Replacements in a nanobody against a RelE/ParE family toxin

The target was a type II toxin-antitoxin system RelE/ParE family toxin from Brevundimonas sp., possibly just one domain of it.

Target sequence: MTFSVIVQSPARRDLIRLGDFLVNDNPRAALAAVDAIEAALRSLVTFPERGAEHGYGRRLVIPFGQSGYLADYRIVGVEVHIERVLHMREDR

Starting nanobody, numbered sequentially along the chain: DVQLVESGGGLVQPGGSLRLSCAASESISNKLFGAWYRQGPGEQRELVAVISAGQKSHYADSVKGRFTISRDNAKNMVYLLMSNLRPEDTAVYYCNRSPLFPWGQGTQVTVSS

Predicted complex (target, then binder):
């Protein structure tokens, strides 16, 4: 069974903010980080329960460098709704 | 499959200008960043310029002040305006590619007297 991965508006805004921040620091790392996030989110097409249960949904840990990112999502029918994308240090 | 399409290359004299265009793919990566890379003869591919969806840009030192990256988010297009071209800018230029697709064929820029 395959799922559709849908980036919701809050997650889209998160991704833009993260990209803007990352490009100021290290543009090559920014490109690599976004590629890693995209690959991780696309893995949910066939493995939607990969993320651990978190609240009413799930949280996928996306390692990158010495830290990483978190994607909060919910499974709705055959759709995976990406609700937030955070850097691990933003989870406070 | 969707792939990036580079265009706008050509033969130009030193000091000349060219504007490269890229029809960016639908991937998350390409929606968040537009990027131009180049590969000269016998060289590795190097990052020339990058622009975020928020219009933040960064340039390689070798092109800073001469090249300008821009993007049209509504049309999903990325551009590279190259001014005051030098022979060392001779290369095949490539748009950013997503992890889902291989690099395109690129567009050749040749700067020669």
């Amino acid at each position: 069974m395959t799922f559709s991965v849908i980036v919701q508006s809050p997650a889209r805004r998160d991704l833009i903010r993260l990209g803007d921040f990352l490009v100021n620091d290290n543009p090559r790392a920014a490109l690599a980080a976004v590629d890693a996030i995209e690959a991780a989110l696309r893995s949910l097409v066939t493995f939607p329960e990969r993320g651990a249960e978190h609240g009413y949904g799930r949280r996928l840990v996306i390692p990158f460098g010495q830290s990483g990112y978190l994607a909060d999502y919910r499974i709705v029918g055959v759709e995976v709704h990406i609700e937030r994308v955070l850097h691990m240090r933003e989870d406070r | 499959d969707v792939q990036l399409v580079e265009s706008g290359g050509g033969l130009v004299q030193p000091g000349g200008s060219l504007r490269l265009s890229c029809a960016a793919s639908e991937s998350i990566s390409n929606k968040l960043f537009g990027a131009w890379y180049r590969q000269g003869p016998g060289e590795q591919r190097e990052l020339v310029a990058v622009i975020s969806a928020g219009q933040k840009s960064h340039y390689a030192d070798s092109v800073k002040g001469r090249f300008t990256i821009s993007r049209d988010n509504a049309k999903n297009m990325v551009y590279l305006l190259m001014s005051n071209l030098r022979p060392e800018d001779t290369a095949v230029y490539y748009c950013n590619r997503s992890p889902l697709f291989p690099w395109g064929q690129g567009t050749q820029v040749t700067v020669s007297s």

All structures and binding effects here are model predictions, and experiments might show something different.

1. Given Ser52Pro/Leu100Asp, the model expected greatly diminished binding. In the starting design, Ser52 in CDR2 hydrogen-bonded to the target's Asp20, and Leu100 in CDR3 rested against the target's Arg42. The variant could not be placed reliably. Proline lacks a hydroxyl and constrains the backbone, which may have upset CDR2, but the two effects could not be separated. The starting design remained the template.

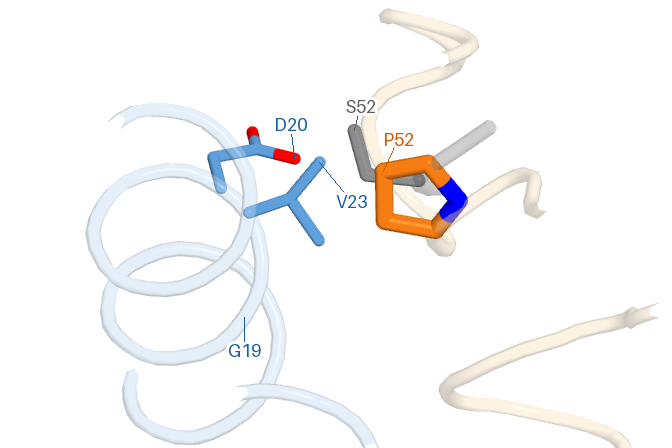
Ser52Pro near target Gly19, Asp20 and Val23, with the old side chain gray, the new one orange and the target's residues blue. Each close-up shows one of several predicted models, with close polar atoms joined by dashes; the text goes by what most predictions agree on, which may be fewer bonds.

2. So, Leu32Ile/His58Arg versus the template: the variant was predicted to bind tighter. Ile32 in CDR1 covered the same hydrophobic patch as leucine had, the target's Leu15, Ile16 and Val34. In CDR2, His58 had only leaned on the target's Pro27. Arg58 kept that contact, touched the target's Val23 and hydrogen-bonded to the backbone of its Val23 and Asn24. Arginine's long reach and hydrogen-bond donors plausibly helped, though neither replacement was tested alone. Both went into the template.

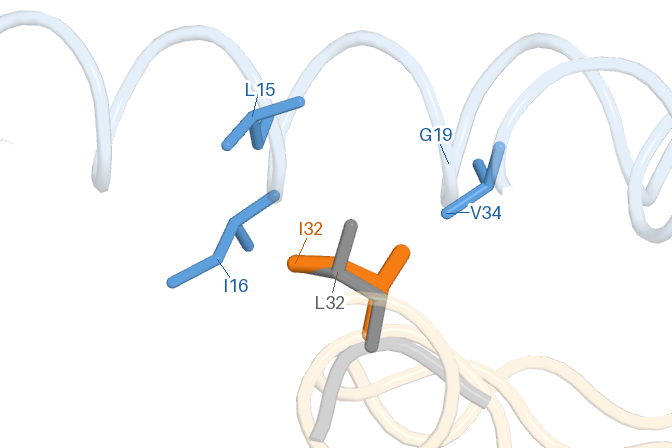
Leu32Ile beside target Leu15, Ile16, Gly19 and Val34.

3. Val50Arg/Leu100Tyr came out as likely to bind far more loosely than the template. Val50 in CDR2 had sat against the target's Val23, Pro27 and Leu31, and Leu100 against its Arg42. No dependable binding arrangement emerged. A long, charged arginine seemed a poor match for a nonpolar spot that valine had suited, although the tyrosine could have contributed. Neither was kept.

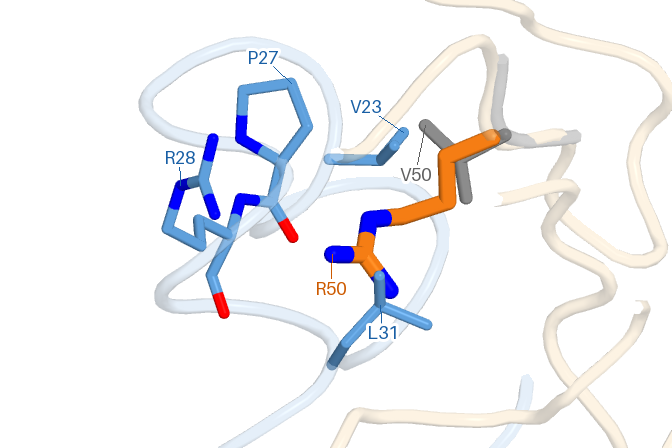
Val50Arg, laid onto the earlier design's pose, with target Val23, Pro27, Arg28 and Leu31.

4. Predicted binding, given Ala35Glu/Arg97Tyr, dropped. Arg97 in CDR3 had lain against the target's Leu31 and formed a salt bridge with its Asp35, whereas Tyr97 found no stable partner. Glu35 in CDR1 still touched the target's Leu31, but put an acid beside a hydrophobic side chain. The binder's Ile28 also let go of the target's Glu38, so the cost may have spread beyond the salt bridge. The template stood.

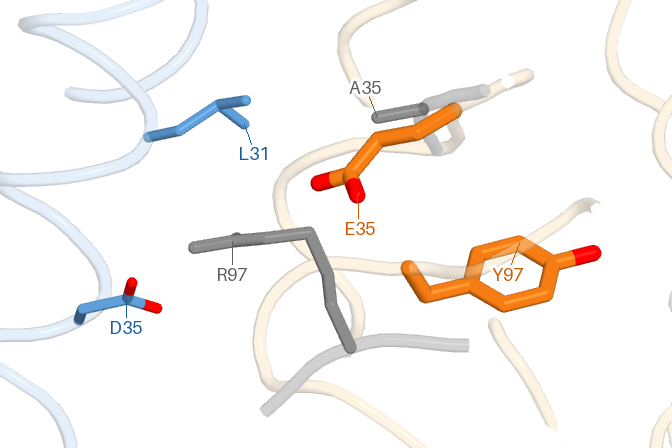
Ala35Glu/Arg97Tyr with target Leu31 and Asp35.

5. With Ser52Val/Leu100Ile introduced, binding was expected to weaken sharply, and the model found no convincing complex. Valine is only a little larger than serine, but cannot make its hydrogen bond to the target's Asp20. That looked a likelier problem than exchanging leucine for its isomer beside the target's Arg42, though this remained an inference. The pair was discarded.

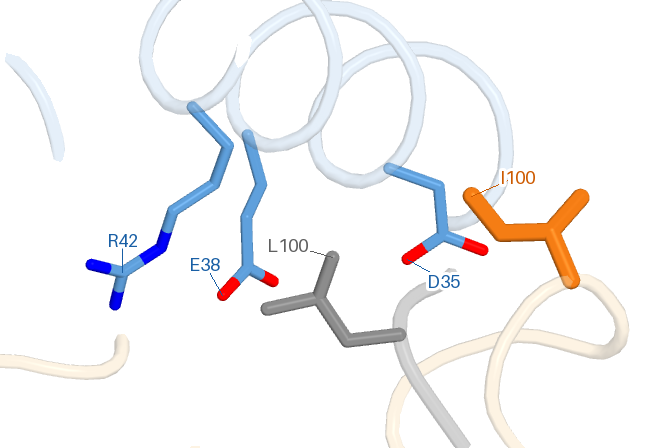
Leu100Ile, laid onto the earlier design's pose, near target Asp35, Glu38 and Arg42.

6. For the Ile28Val/Ser52Asn variant, the expectation was much weaker binding than the template's. Val28 in CDR1 still held the target's Glu38 but no longer reached its Val7. Asn52 preserved the hydrogen bond to the target's Asp20, yet the binder's Gly54 lost its backbone bond to that residue, and Val50 came off the target's Val23. Asparagine's extra bulk may have displaced CDR2. The template was unchanged.

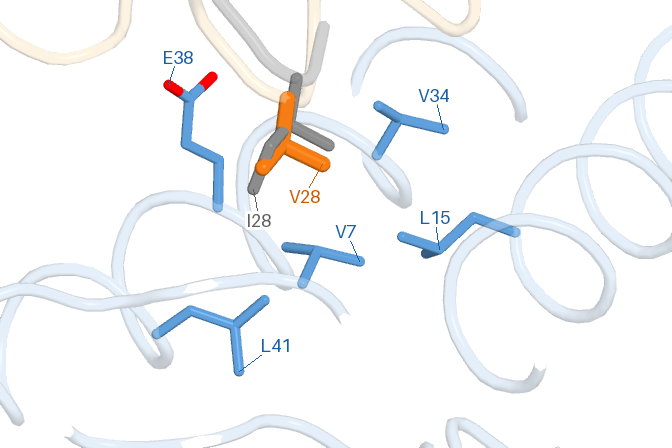
Ile28Val among target Val7, Leu15, Val34, Glu38 and Leu41.

7. Given Ala53His/Gly54Leu, the model expected improved binding. In CDR2, His53 touched the target's Ile16, as alanine had. Leu54 gave up glycine's backbone hydrogen bond to the target's Asp20 and instead laid its side chain over Ile16 and Asp20. Nearby, the binder's Lys56 gained a salt bridge to the target's Asp20, a contact with Val23 and a hydrogen bond to Asn24. More nonpolar cover and a better-placed lysine probably outweighed the lost bond. Both replacements joined the template, their separate contributions unknown.

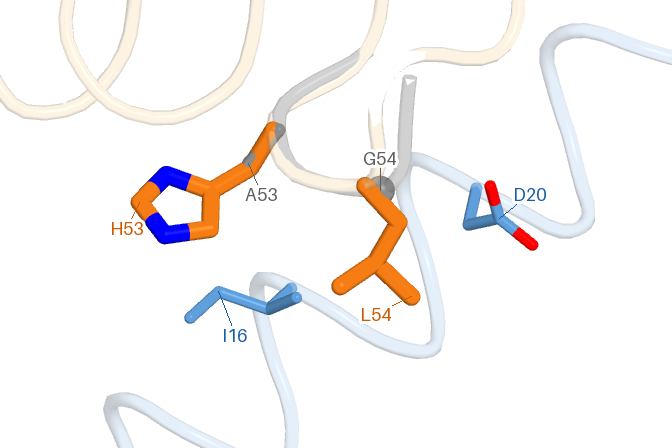
Ala53His/Gly54Leu against target Ile16 and Asp20.

8. Ile32Tyr/Leu54Asn versus the template: predicted binding was far weaker, with no trustworthy placement on the target. Both original side chains had touched the target's Ile16, and Ile32 had also met its Leu15 and Val34. Tyrosine may have been too large for that patch, while asparagine would have offered less hydrophobic cover than leucine. Neither was carried forward.

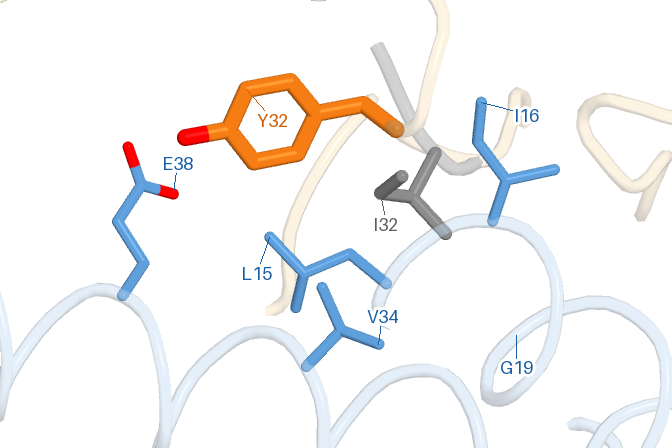
Ile32Tyr, laid onto the earlier design's pose, with target Leu15, Ile16, Gly19, Val34 and Glu38.

9. Ala35Leu/Arg97Thr registered as a probably looser binder than the template. Leu35 stayed on the target's Leu31, but the short, neutral Thr97 reached neither that residue nor the target's Asp35. The binder's Ser98 picked up a hydrogen bond to that aspartate, while Ser29 lost its own and Ile28 left the target's Glu38. The echo of round 4 suggested that Arg97 mattered, although position 35 changed both times. The template stayed.

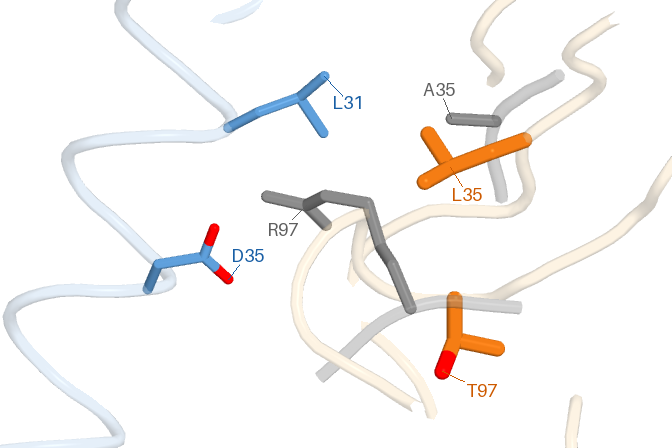
Ala35Leu/Arg97Thr beside target Leu31 and Asp35.

10. Modelled binding, given Lys56Glu/Arg58Val, fell steeply, and no reliable complex was found. Glutamate put a negative charge where lysine had paired with the target's Asp20. Valine had neither the length nor the side-chain donors to bond with the backbone of the target's Val23 and Asn24. Together they presumably removed much of CDR2's polar grip, and they were dropped.

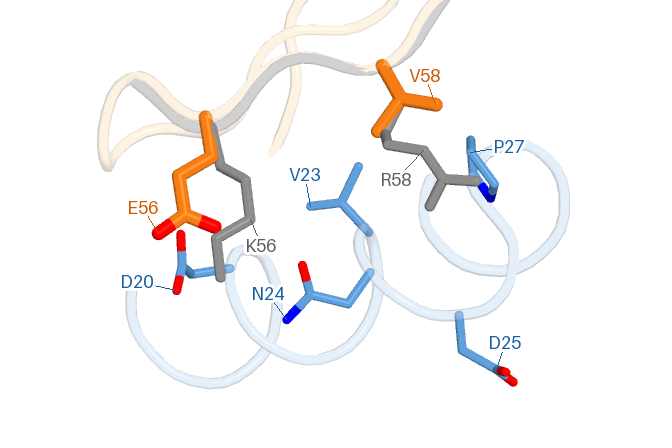
Lys56Glu/Arg58Val, laid onto the earlier design's pose, with target Asp20, Val23, Asn24, Asp25 and Pro27.

11. When Ser29Asn/Ile32Leu was introduced, binding was predicted to weaken greatly. Ser29 in CDR1 had hydrogen-bonded to the target's Asp35 and Glu38, the latter through its backbone too. Asn29 made no lasting contact, and the binder's Ile28 also lost the target's Glu38. Leu32, the starting residue, met the same partners as isoleucine, so suspicion fell mainly on position 29. A new salt bridge from the binder's Asp1 to the target's Arg42 apparently did not compensate. The template was retained.

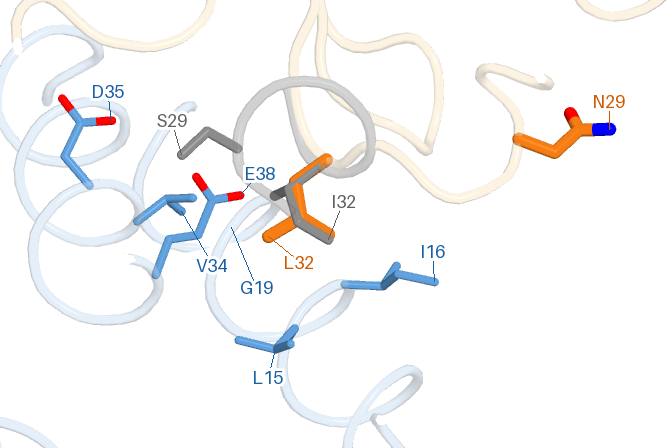
Ser29Asn/Ile32Leu with target Leu15, Ile16, Gly19, Val34, Asp35 and Glu38.

12. For Ser29Leu/Phe33Thr, the model expected binding far below the template's. Leu29 traded serine's hydrogen bonds for packing against the target's Leu15, Val34, Ile37 and Glu38. Phe33 in CDR1 had spanned the target's Gly19, Val23, Ala30, Leu31 and Val34, a helical surface that threonine merely grazed. Losing a polar anchor and a broad ring together probably outweighed the new packing. Both were set aside.

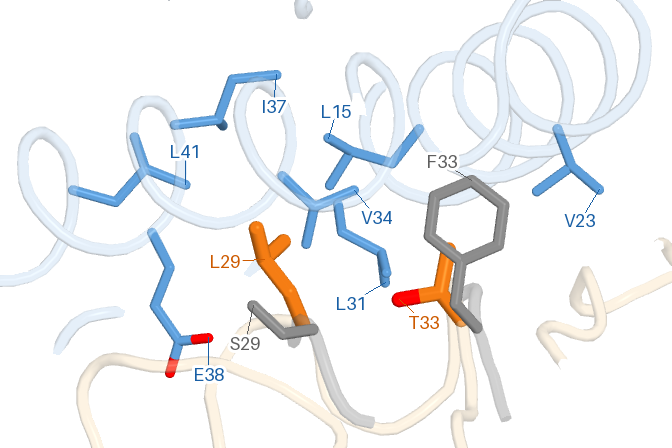
Ser29Leu/Phe33Thr among target Leu15, Val23, Leu31, Val34, Ile37, Glu38 and Leu41.

13. Given Ser52Asn/Arg58Phe, expected binding was severely diminished. This time Asn52 touched the target's Val23 and made no hydrogen bond to its Asp20. Phe58 lay against the target's Pro27 and Arg28, but its ring could not reproduce arginine's bonds to the target backbone. The binder's Leu47, in the framework, and Val50 both slipped off the target's Pro27, suggesting a wider shift. The template did not change.

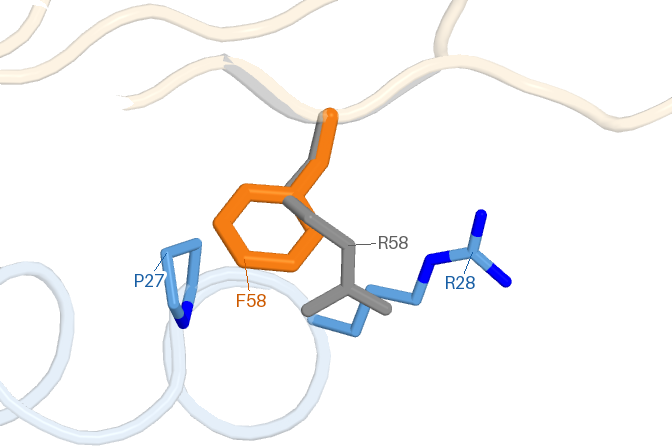
Arg58Phe near target Pro27 and Arg28, with the old binder laid onto the new pose.

14. So, Phe33Arg/Leu100Gly against the template: the variant was predicted to bind much more weakly and had no well-defined position on the target. Arginine brought a charge to the nonpolar surface around the target's Val23, Leu31 and Val34, while glycine removed the side chain that had met its Arg42. Alongside round 12, this pointed toward a need for a large hydrophobic residue at 33, without isolating it. Neither was adopted.

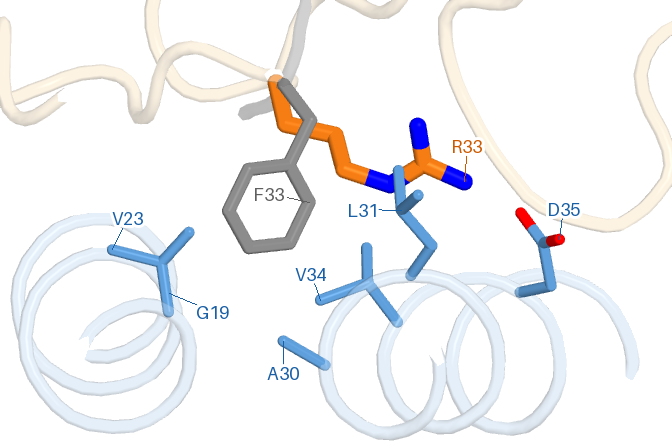
Phe33Arg, laid onto the earlier design's pose, with target Gly19, Val23, Ala30, Leu31, Val34 and Asp35.

15. The prediction for Lys56Glu/Leu100Tyr was looser binding than the template's. Glu56 sat close to the target's Asp20, turning a salt bridge into a likely repulsion, and lost lysine's hydrogen bond to the target's Asn24. Tyr100 kept contact with the target's Arg42 and added Ala39. The decline was milder than in rounds 3 and 10, hinting that Val50Arg and Arg58Val had done much of the damage there. The template held.

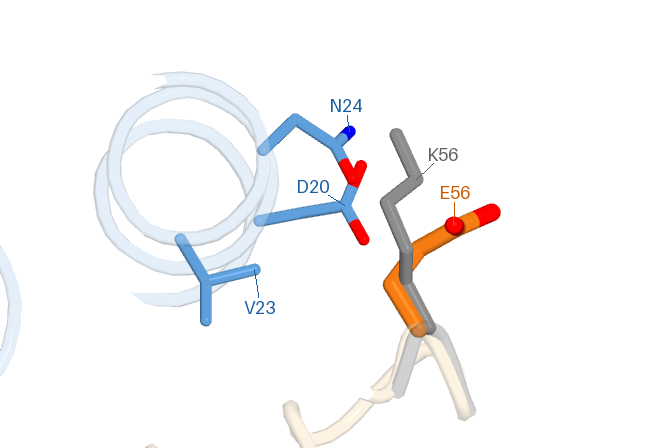
Lys56Glu facing target Asp20, Val23 and Asn24.

16. Computed binding, given Ser52Thr/Arg58Tyr, dropped a long way. Thr52 kept the hydrogen bond to the target's Asp20 and also touched its Val23. Tyr58 stayed on the target's Pro27 but lost the backbone bonds, like phenylalanine before it, making it the more obvious suspect. In CDR1, Ile28 left the target's Glu38 and Ser29 lost its bond to Asp35, distant effects that the local contacts did not explain. The pair was not kept.

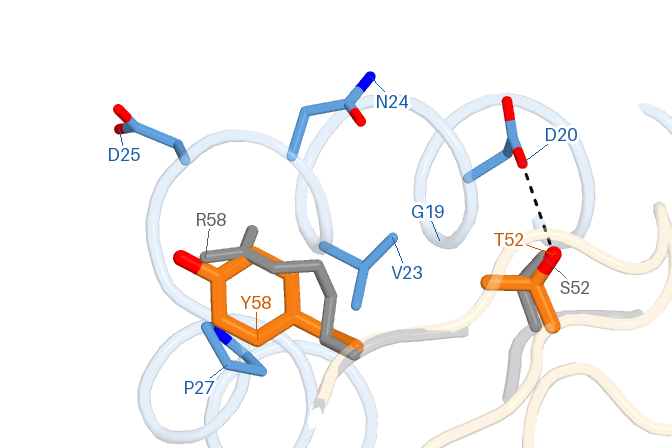
Ser52Thr/Arg58Tyr with target Gly19, Asp20, Val23, Asn24, Asp25 and Pro27.

17. With Ser29Leu/Lys56Arg in the binder, binding was forecast to weaken greatly. Arg56 preserved the salt bridge to the target's Asp20, though not the hydrogen bond to its Asn24. Leu29 again exchanged serine's bonds to the target's Asp35 and Glu38 for packing, and the binder's Ile28 lost its hold on that glutamate. Since the charge at 56 survived, the missing serine seemed the likelier cause. The template remained.

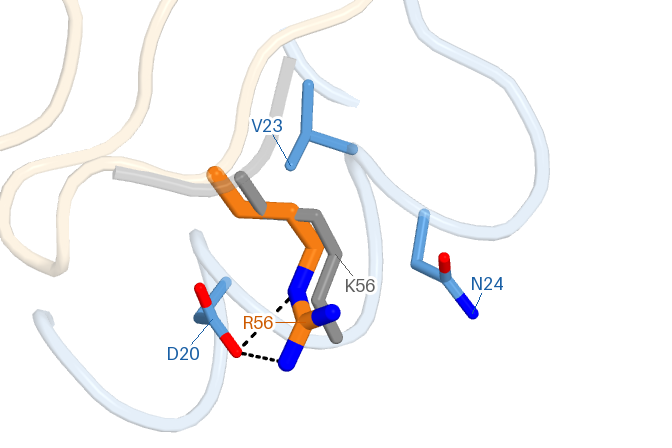
Lys56Arg beside target Asp20, Val23 and Asn24.

18. For the Ser27Thr/Leu100Val variant, expected binding was on par with the template's. Ser27 in CDR1 had only brushed the target's Glu38, and threonine did the same while also skimming its Arg42. Val100 reached that arginine less well than leucine had. Both positions appeared peripheral enough to tolerate modest changes, but with no gain, the template was left alone.

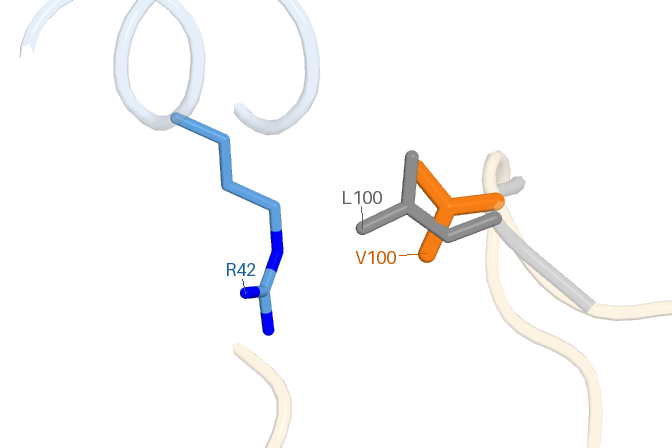
Leu100Val next to target Arg42.

19. Given Ile28Thr/Ser29His, the model expected heavily diminished binding. Thr28 lost isoleucine's packing and backbone hydrogen bond with the target's Glu38. His29 only skimmed that glutamate and made none of serine's hydrogen bonds. The binder's Lys31 also ended up near the like charge of the target's Arg12. This stretch of CDR1 seemed to have come loose, and neither replacement was retained.

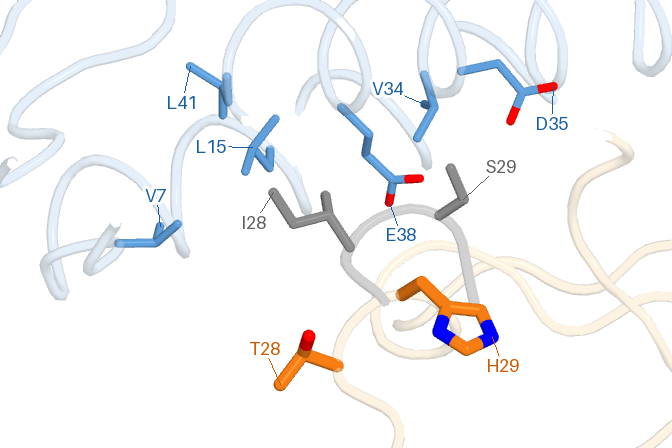
Ile28Thr/Ser29His near target Val7, Leu15, Val34, Asp35, Glu38 and Leu41.

The best design overall was the template from round 7, carrying Leu32Ile/Ala53His/Gly54Leu/His58Arg. It was predicted to bind better than the starting nanobody, and the model was confident in its interface.

Final sequence: DVQLVESGGGLVQPGGSLRLSCAASESISNKIFGAWYRQGPGEQRELVAVISHLQKSRYADSVKGRFTISRDNAKNMVYLLMSNLRPEDTAVYYCNRSPLFPWGQGTQVTVSS

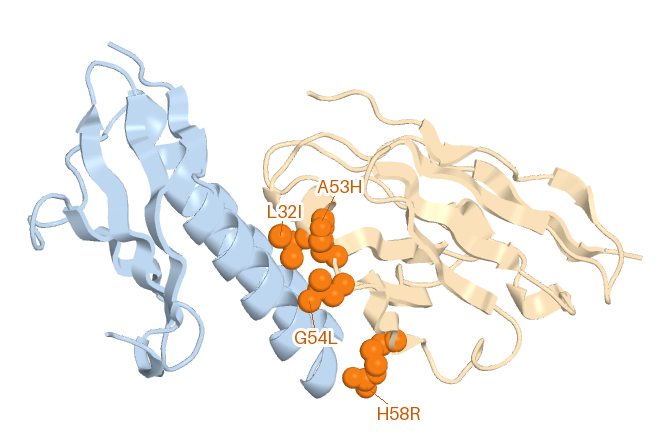
The whole final complex, with the target pale blue, the binder pale orange and side chains that differ from the start as orange spheres.

The predictions favored a binder that covered the hydrophobic face of the target's helices and bonded to the polar groups around it. Most replacements were seen only in pairs, so the preferences at single positions were inferred. For the cover, the model favored aliphatic Ile32 on the target's Leu15, Ile16 and Val34, aromatic Phe33 across its Val23, Leu31 and Val34, and compact, nonpolar Val50 near its Pro27. His53 with Leu54 extended the cover over the target's Ile16, and Ala35 sat against its Leu31.

Around that core, the predictions favored serines at 29 and 52, the first bonding to the target's Asp35 and Glu38, with Ile28 alongside, and the second to its Asp20. Every variant that replaced either serine fared far worse in the model. Long, basic side chains were preferred at three sites: Lys56 for the target's Asp20 and Asn24, Arg58 for the backbone of its Val23 and Asn24, and Arg97 for its Asp35. Positions 27 and 100 looked more forgiving.

The predictions argued against charges on the hydrophobic face, an acid facing the target's Asp20, a bulky ring at binder position 32 or a small residue at 33, and trading the hydrogen bonds of Ser29 or Arg58 for packing alone.